User: The target is the urease accessory protein UreE from Gammaproteobacteria.

Target sequence: MWVFDRTAAQEADPDCSVSLPYDKRVRGRVRIHLDNDQGVAGIHVPRGELLRDGDKLASADGHVLLIHAEPESVSVASTDNALLFARACYHVGNRHTQVQIESNRLMYLHDHVLDDMLSSLGLTVVSQQWPFEPESGAYAVGHGHGHGHGHGHSDEHHHRHDTDHYDPHQVNRNGHEASSKC

Starting minibinder: SNMSRYERERRIMRLKKEINLLEQLIAVLREKLAAAEKAGDEKRAAEIRKEIASLEREREASIAELKALQ

This is the structural model for those sequences.
């Protein structure tokens, strides 16, 4: 059984592919059935990093896996009223829901409670099979705790200086700048 | 170099799904428009007509992009 545990180059030709829903693309460690009946494989990557449509992973043996975002039951709430849209995003964010935000549209995994709430606010809500890819760094909504946490990560990259401290890029055992304060 | 056929096919599939989504939104709004018109709610009807027009423009743009890729 192949185990895909590292990033492959964007230009690498894939040997196989898999179509996965969001919950498997964010799990980090998951057993999968390859497309075209090519058998069973494993994905072993860091938990919490979303595998996006078009991402490529490699096995230790150099096999390349192409990730497809499988369409799944998604609710889409739409309005062209900018204030209403901003309020909708705020209310959904308070409910710790992963959201995909596009121009004038808010998408989330199908949820009758959110559908009813957003319809009551005045958005038009429909259900569709959609490849769900929420933006975790810019528009992500937390799970009940880190409301204020999720934001800066995407633009600062890596963790905070202090925590990555020993920056995984280069194990500066001489980590001088990081230790300046530690 | 030949752009990945997977990337082209993914983009085509994405556009087709977006067009279908826009058609679905427009259909729901047309029903809401008819209800607002029947109720005499002209302020709401005008708002809905503007939203439909915006979605129609978006749909037309997506169709044009899809045609260019096929």
């Amino acid at each position: 059984m192949w185990v895909f545990d590292r990033t492959a180059a964007q230009e690498a030709d894939p040997d196989c592919s898999v179509s996965l829903p969001y919950d498997k693309r964010v799990r980090g460690r998951v057993r999968i059935h390859l497309d075209n009946d090519q058998g069973v494989a494993g994905i072993h990557v860091p938990r919490g990093e979303l595998l996006r449509d078009g991402d490529k992973l490699a096995s230790a043996d150099g096999h390349v896996l192409l990730i497809h975002a499988e369409p799944e039951s998604v609710s889409v709430a739409s309005t062209d009223n900018a204030l209403l849209f901003a309020r909708a995003c705020y209310h959904v964010g308070n409910r710790h829901t992963q959201v995909q935000i596009e121009s004038n549209r808010l998408m989330y995994l199908h949820d009758h409670v959110l559908d009813d709430m957003l319809s009551s606010l005045g958005l038009t809500v429909v259900s569709q099979q959609w490849p769900f890819e929420p933006e975790s760094g810019a528009y992500a909504v937390g799970h009940g705790h880190g409301h204020g946490h999720g934001h800066g990560h995407s633009d600062e990259h890596h963790h905070r200086h202090d925590t990555d401290h020993y920056d995984p890029h280069q194990v500066n055992r001489n980590g001088h700048e990081a230790s300046s304060k530690c | 170099s030949n752009m990945s056929r997977y990337e082209r096919e993914r983009r085509i599939m994405r556009l087709k799904k977006e067009i279908n989504l826009l058609e679905q939104l427009i259909a729901v709004l047309r029903e809401k428009l008819a209800a607002a018109e029947k109720a005499g709610d002209e302020k709401r009807a005008a708002e809905i007509r503007k939203e439909i027009a915006s979605l129609e423009r978006e749909r037309e743009a997506s169709i044009a992009e899809l045609k260019a890729l096929q």

Expert: All the structures and changes in binding discussed here come from computation, not measurement.

User: The binder's E18, in helix 1, rests against the target's W130. True or false: relative to the starting baseline, E18F is predicted to favor binding.

Expert: False; it is predicted to disfavor binding strongly. No reliable bound arrangement emerges. An aromatic ring might seem a natural partner for tryptophan, but this position may need glutamate's charge or polarity.

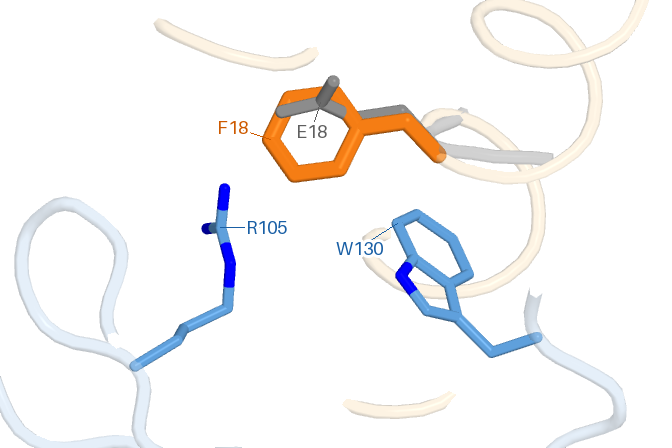
E18F overlaid on the baseline pose, with the old side chain gray, the new one orange, and the target's R105 and W130 blue. In every panel, a dashed line is a polar contact in that particular model; the text follows the consensus of the predictions, so the two can differ.

User: The binder's K32 grazes the target's L123 and T124, while its E51, in helix 2, meets the target's T79 and like-charged D80. If K32D+E51A were built, would it beat the baseline?

Expert: Probably not; it is expected to fall far short. The mutant cannot be placed on the target with confidence. Removing a repulsion from D80 sounds helpful, so the contacts offer little explanation, and neither replacement can be blamed alone.

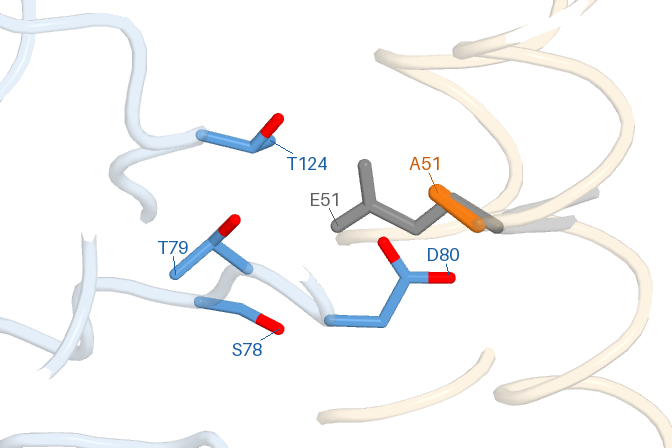
E51A overlaid on the baseline pose, with the target's S78, T79, D80 and T124.

User: In helix 1, the binder's L25 lies against the target's S78 and V126, and its K32 brushes the target's L123 and T124. Is the predicted effect of L25E+K32L on affinity positive, negative, or null?

Expert: Negative, and large. The model finds no convincing way to bind. Pressing a carboxylate against the nonpolar V126 is plausibly costly, though K32L may also contribute.

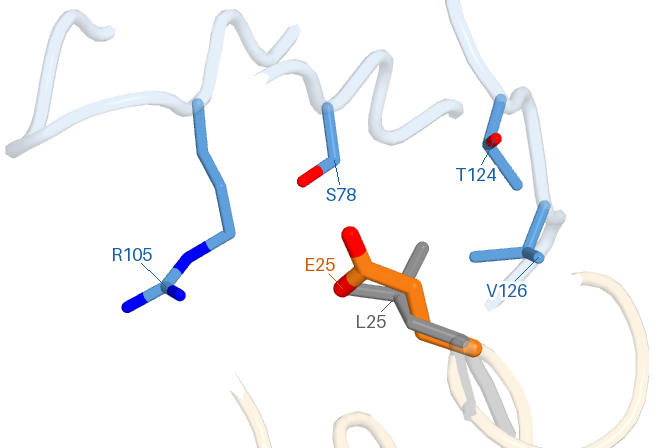
L25E overlaid on the baseline pose, with the target's S78, R105, T124 and V126.

User: The binder's Q24, in helix 1, leans on the target's V126. What's the verdict on Q24K?

Expert: Favorable: stronger predicted binding, so this mutant becomes the baseline. K24 keeps the V126 contact and adds a hydrogen bond to the backbone of the target's S127. Lysine probably suits this strand because its carbon chain can cover valine while its amine reaches a carbonyl.

Elsewhere, the binder's Y6 gains a hydrogen bond to the target's H68, and its R14 gains a salt bridge with the target's D53 and contact with P131. The binder's L21 stops packing against the target's Q128.

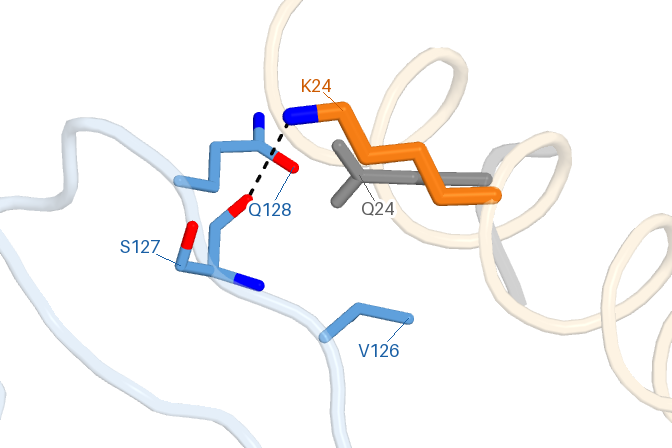
Q24K with the target's V126, S127 and Q128.

User: The binder's R10, in helix 1, forms a salt bridge with the target's D53 and both touches and hydrogen-bonds to H68. Its E58, in helix 2, pairs with the target's R105. Compared with the baseline, does R10Q+E58D improve binding?

Expert: No, predicted binding declines sharply. The mutant's placement is uncertain. Glutamine removes a charge and aspartate shortens a side chain, so both salt bridges could suffer, but this pair cannot show which replacement matters.

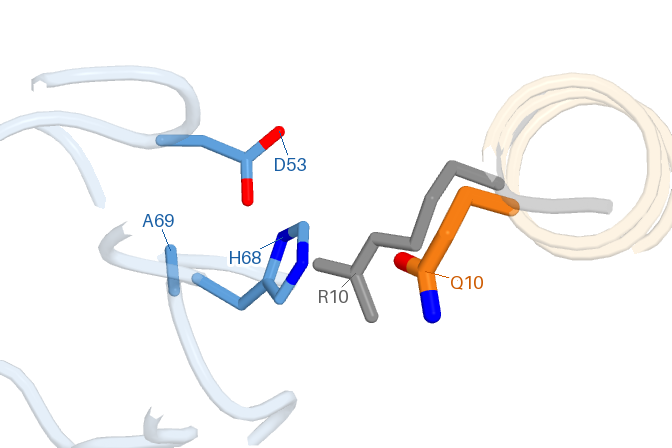
R10Q overlaid on the baseline pose, with the target's D53, H68 and A69.

User: The binder's S54, in helix 2, makes no lasting contact with the target. True or false: S54R would favor binding over the baseline.

Expert: False; computed binding is much weaker, with no dependable pose. There is no lost serine contact to explain this. Arginine may simply be too bulky here, but that is a guess.

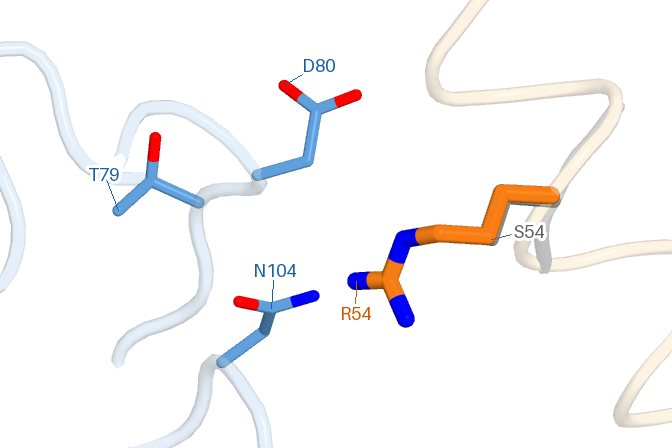
S54R overlaid on the baseline pose, with the target's T79, D80 and N104.

User: The binder's L21, in helix 1, nestles against the target's V76 and W130, and its backbone hydrogen-bonds to Q128. The binder's E58 pairs with the target's R105. Assuming L21N+E58H were built, would it beat the baseline?

Expert: Probably not; it is predicted to trail badly. No well-defined complex emerges. Small, polar asparagine is likely a poor substitute against valine and tryptophan, although its effect is entangled with that of E58H.

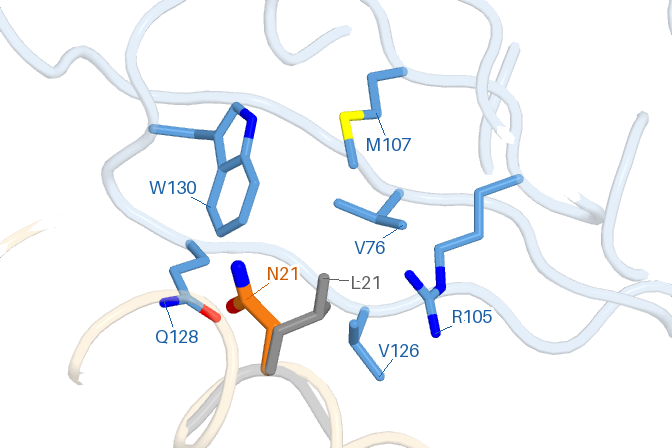
L21N overlaid on the baseline pose, with target residues including V76, Q128 and W130.

User: Early in helix 1, the binder's Y6 touches the target's L66 and H68, hydrogen-bonding to the latter. Its L25 covers the target's S78, T124 and V126. Is the effect of Y6R+L25Y on affinity positive, negative, or null?

Expert: Strongly negative in the prediction, which leaves the new contacts uncertain. Arginine gives up an aromatic ring at one patch, and tyrosine may crowd the other. Either or both could be responsible.

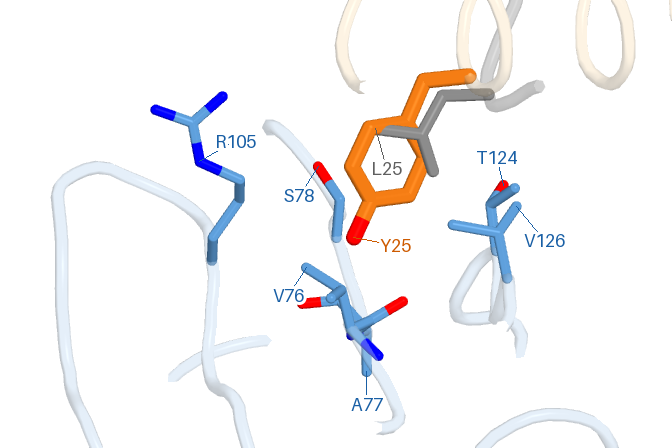
L25Y with target residues including V76, S78, T124 and V126.

User: The binder's E58 has a salt bridge to the target's R105. What's the verdict on E58Q alone?

Expert: Indifferent: no real change in predicted binding, so the baseline still carries only Q24K. Q58 has no consistent partner, while the binder's N20 gains a hydrogen bond to the target's Q128 and its L21 now meets the target's R105. Either the salt bridge is worth little or these contacts make up for it.

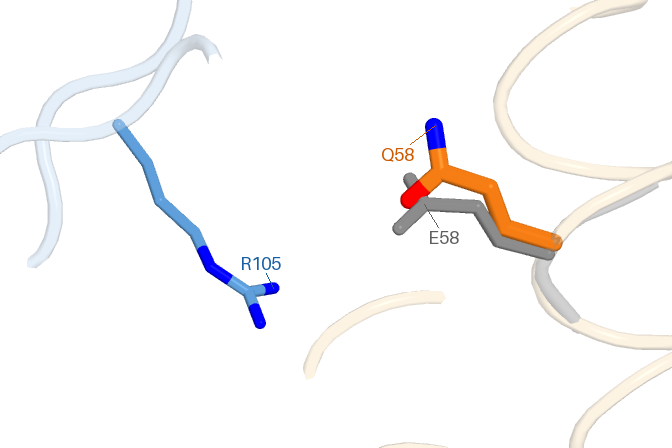
E58Q with the target's R105.

User: The binder's L25 sits on the target's S78, T124 and V126. Compared with the baseline, does L25M improve binding?

Expert: No, modelled binding declines steeply. M25 keeps S78 and V126 but trades T124 for the target's V76. The binder shifts, and its Y6 loses its contacts with the target's L66 and H68, including the hydrogen bond. Hydrophobicity alone seems insufficient: leucine's branched shape may seat the whole helix, which would also fit the mutants carrying glutamate or tyrosine here.

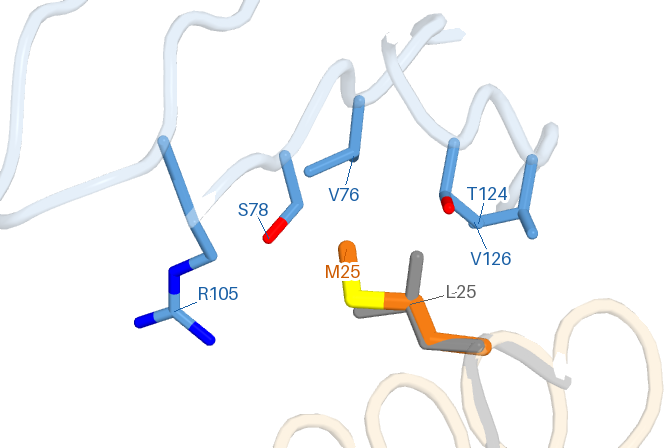
L25M with the target's V76, S78, R105, T124 and V126.

User: E58R reverses the binder charge that pairs with the target's R105. True or false: relative to the baseline, it would favor binding.

Expert: True, as predicted here, and E58R joins Q24K in the baseline. R58 hydrogen-bonds to the backbone of the target's S103, in a loop, and the binder's L21 gains contact with R105. Arginine's long reach to that backbone apparently outweighs having a like charge nearby. The L21 contact also appears with E58Q, so it is unlikely to explain the gain alone.

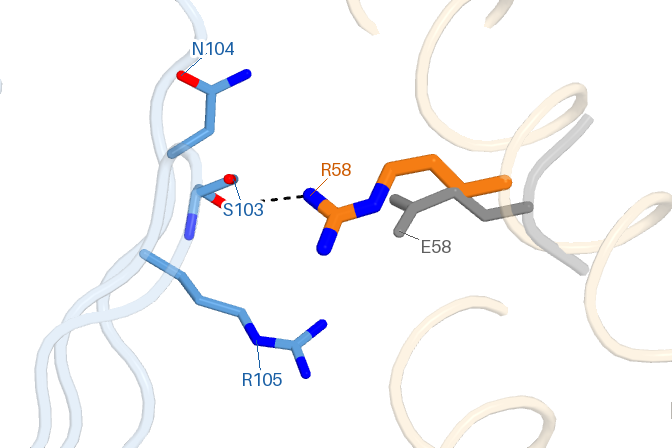
E58R with the target's S103, N104 and R105.

User: The binder's E51 touches the target's D80, bringing two negative charges together. If E51W were built, would it beat the baseline?

Expert: Probably not; expected binding is far weaker, and the model cannot settle on a pose. The contacts do not explain why. Tryptophan may fit poorly beside this loop, but bulk would not account for the earlier mutant containing E51A.

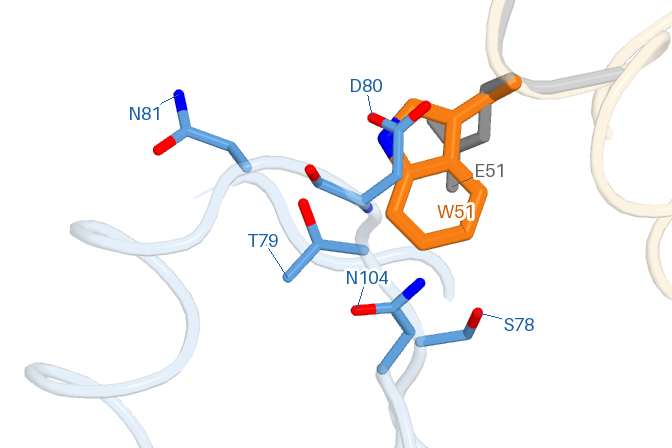
E51W overlaid on the baseline pose, with target residues including T79, D80 and N81.

User: The binder's L21 now contacts the target's V76, R105, Q128 and W130. Is the effect of L21Q on affinity positive, negative, or null?

Expert: Negative, with a large predicted loss and no trustworthy complex. This replacement isolates position 21 and agrees with the mutant containing L21N. A polar amide probably pays to shed water here without matching leucine's nonpolar packing.

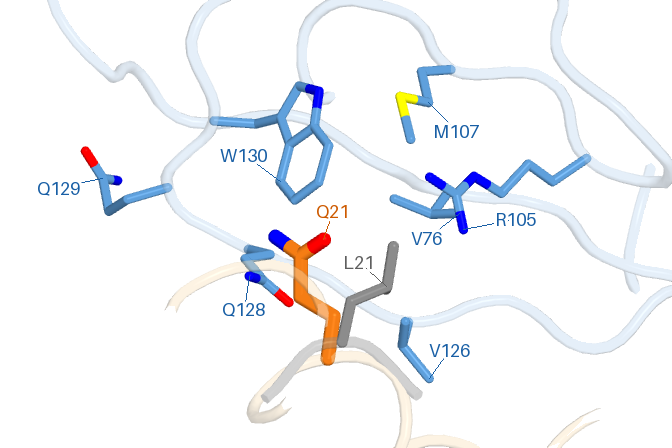
L21Q overlaid on the baseline pose, with target residues including V76, R105, Q128 and W130.

User: The binder's R10 pairs with the target's D53 and lies against H68. What's the verdict on R10L?

Expert: Unfavorable: much weaker predicted binding, with the binder's position unresolved. Leucine can offer packing but no salt bridge. Together with the mutant containing R10Q, this suggests that a long, positive side chain is needed opposite D53.

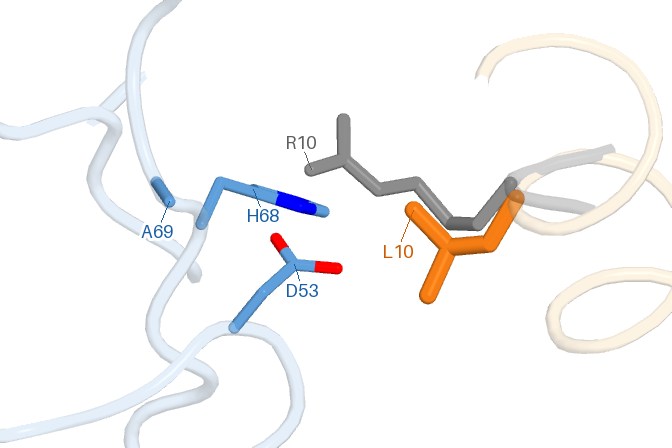
R10L overlaid on the baseline pose, with the target's D53, H68 and A69.

User: In helix 1, the binder's K17 rests on the target's P71 and W130, and its backbone hydrogen-bonds to Q128, which the binder's N20 only skims. Compared with the baseline, does K17L+N20E improve binding?

Expert: Yes, predicted binding improves, and both replacements are kept. L17 preserves lysine's contacts, while E20 presses against Q128 and hydrogen-bonds to it. The binder's E18 gains contact with W130, and its Y6 trades packing against the target's H68 for P14. Leucine may better suit the proline and tryptophan rings, and glutamate reaches farther than asparagine, but neither can take the credit alone.

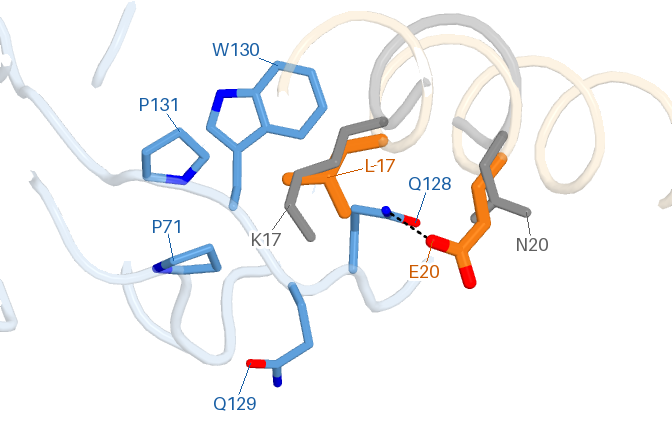
K17L+N20E with the target's P71, Q128, Q129, W130 and P131.

User: Which design is best overall?

Expert: The one carrying K17L+N20E+Q24K+E58R. It is predicted to bind far better than the start, with a confidently modelled interface.

Final sequence: SNMSRYERERRIMRLKLEIELLEKLIAVLREKLAAAEKAGDEKRAAEIRKEIASLERRREASIAELKALQ

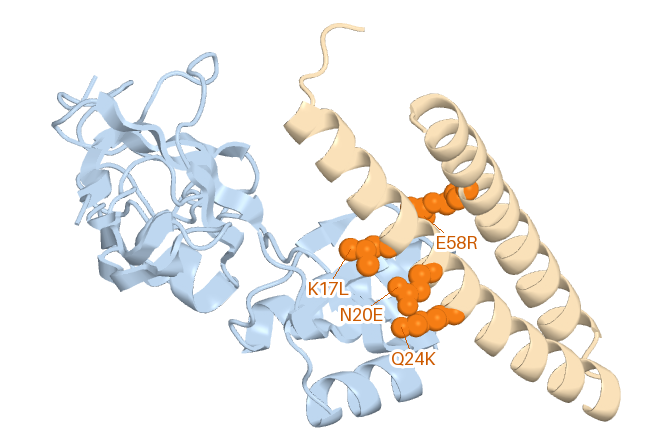
The whole final complex, with the target pale blue, the binder pale orange, and side chains that differ from the start as orange spheres.

User: What does this target want from a binder?

Expert: The predictions favor a nonpolar stripe along the binder's helix 1: L17 on the target's P71 and W130, L21 on its V76 and W130, and L25 on its S78, T124 and V126. The evidence for leucine is clearest at 21 and 25.

Around that stripe, they favor long polar side chains. The binder's R10 and R14 pair with the target's D53, and its E18 pairs with the target's R105 in the final model. Its E20 reaches the target's Q128, while its K24 and R58 donate hydrogen bonds to the target's backbone at S127 and S103.

They disfavor removing the binder's charge at 10, putting amides at 21, or making even the mild change to methionine at 25. Phenylalanine at 18, tryptophan at 51 and arginine at 54 also fare badly, so a position with few contacts is not necessarily free to take a larger side chain.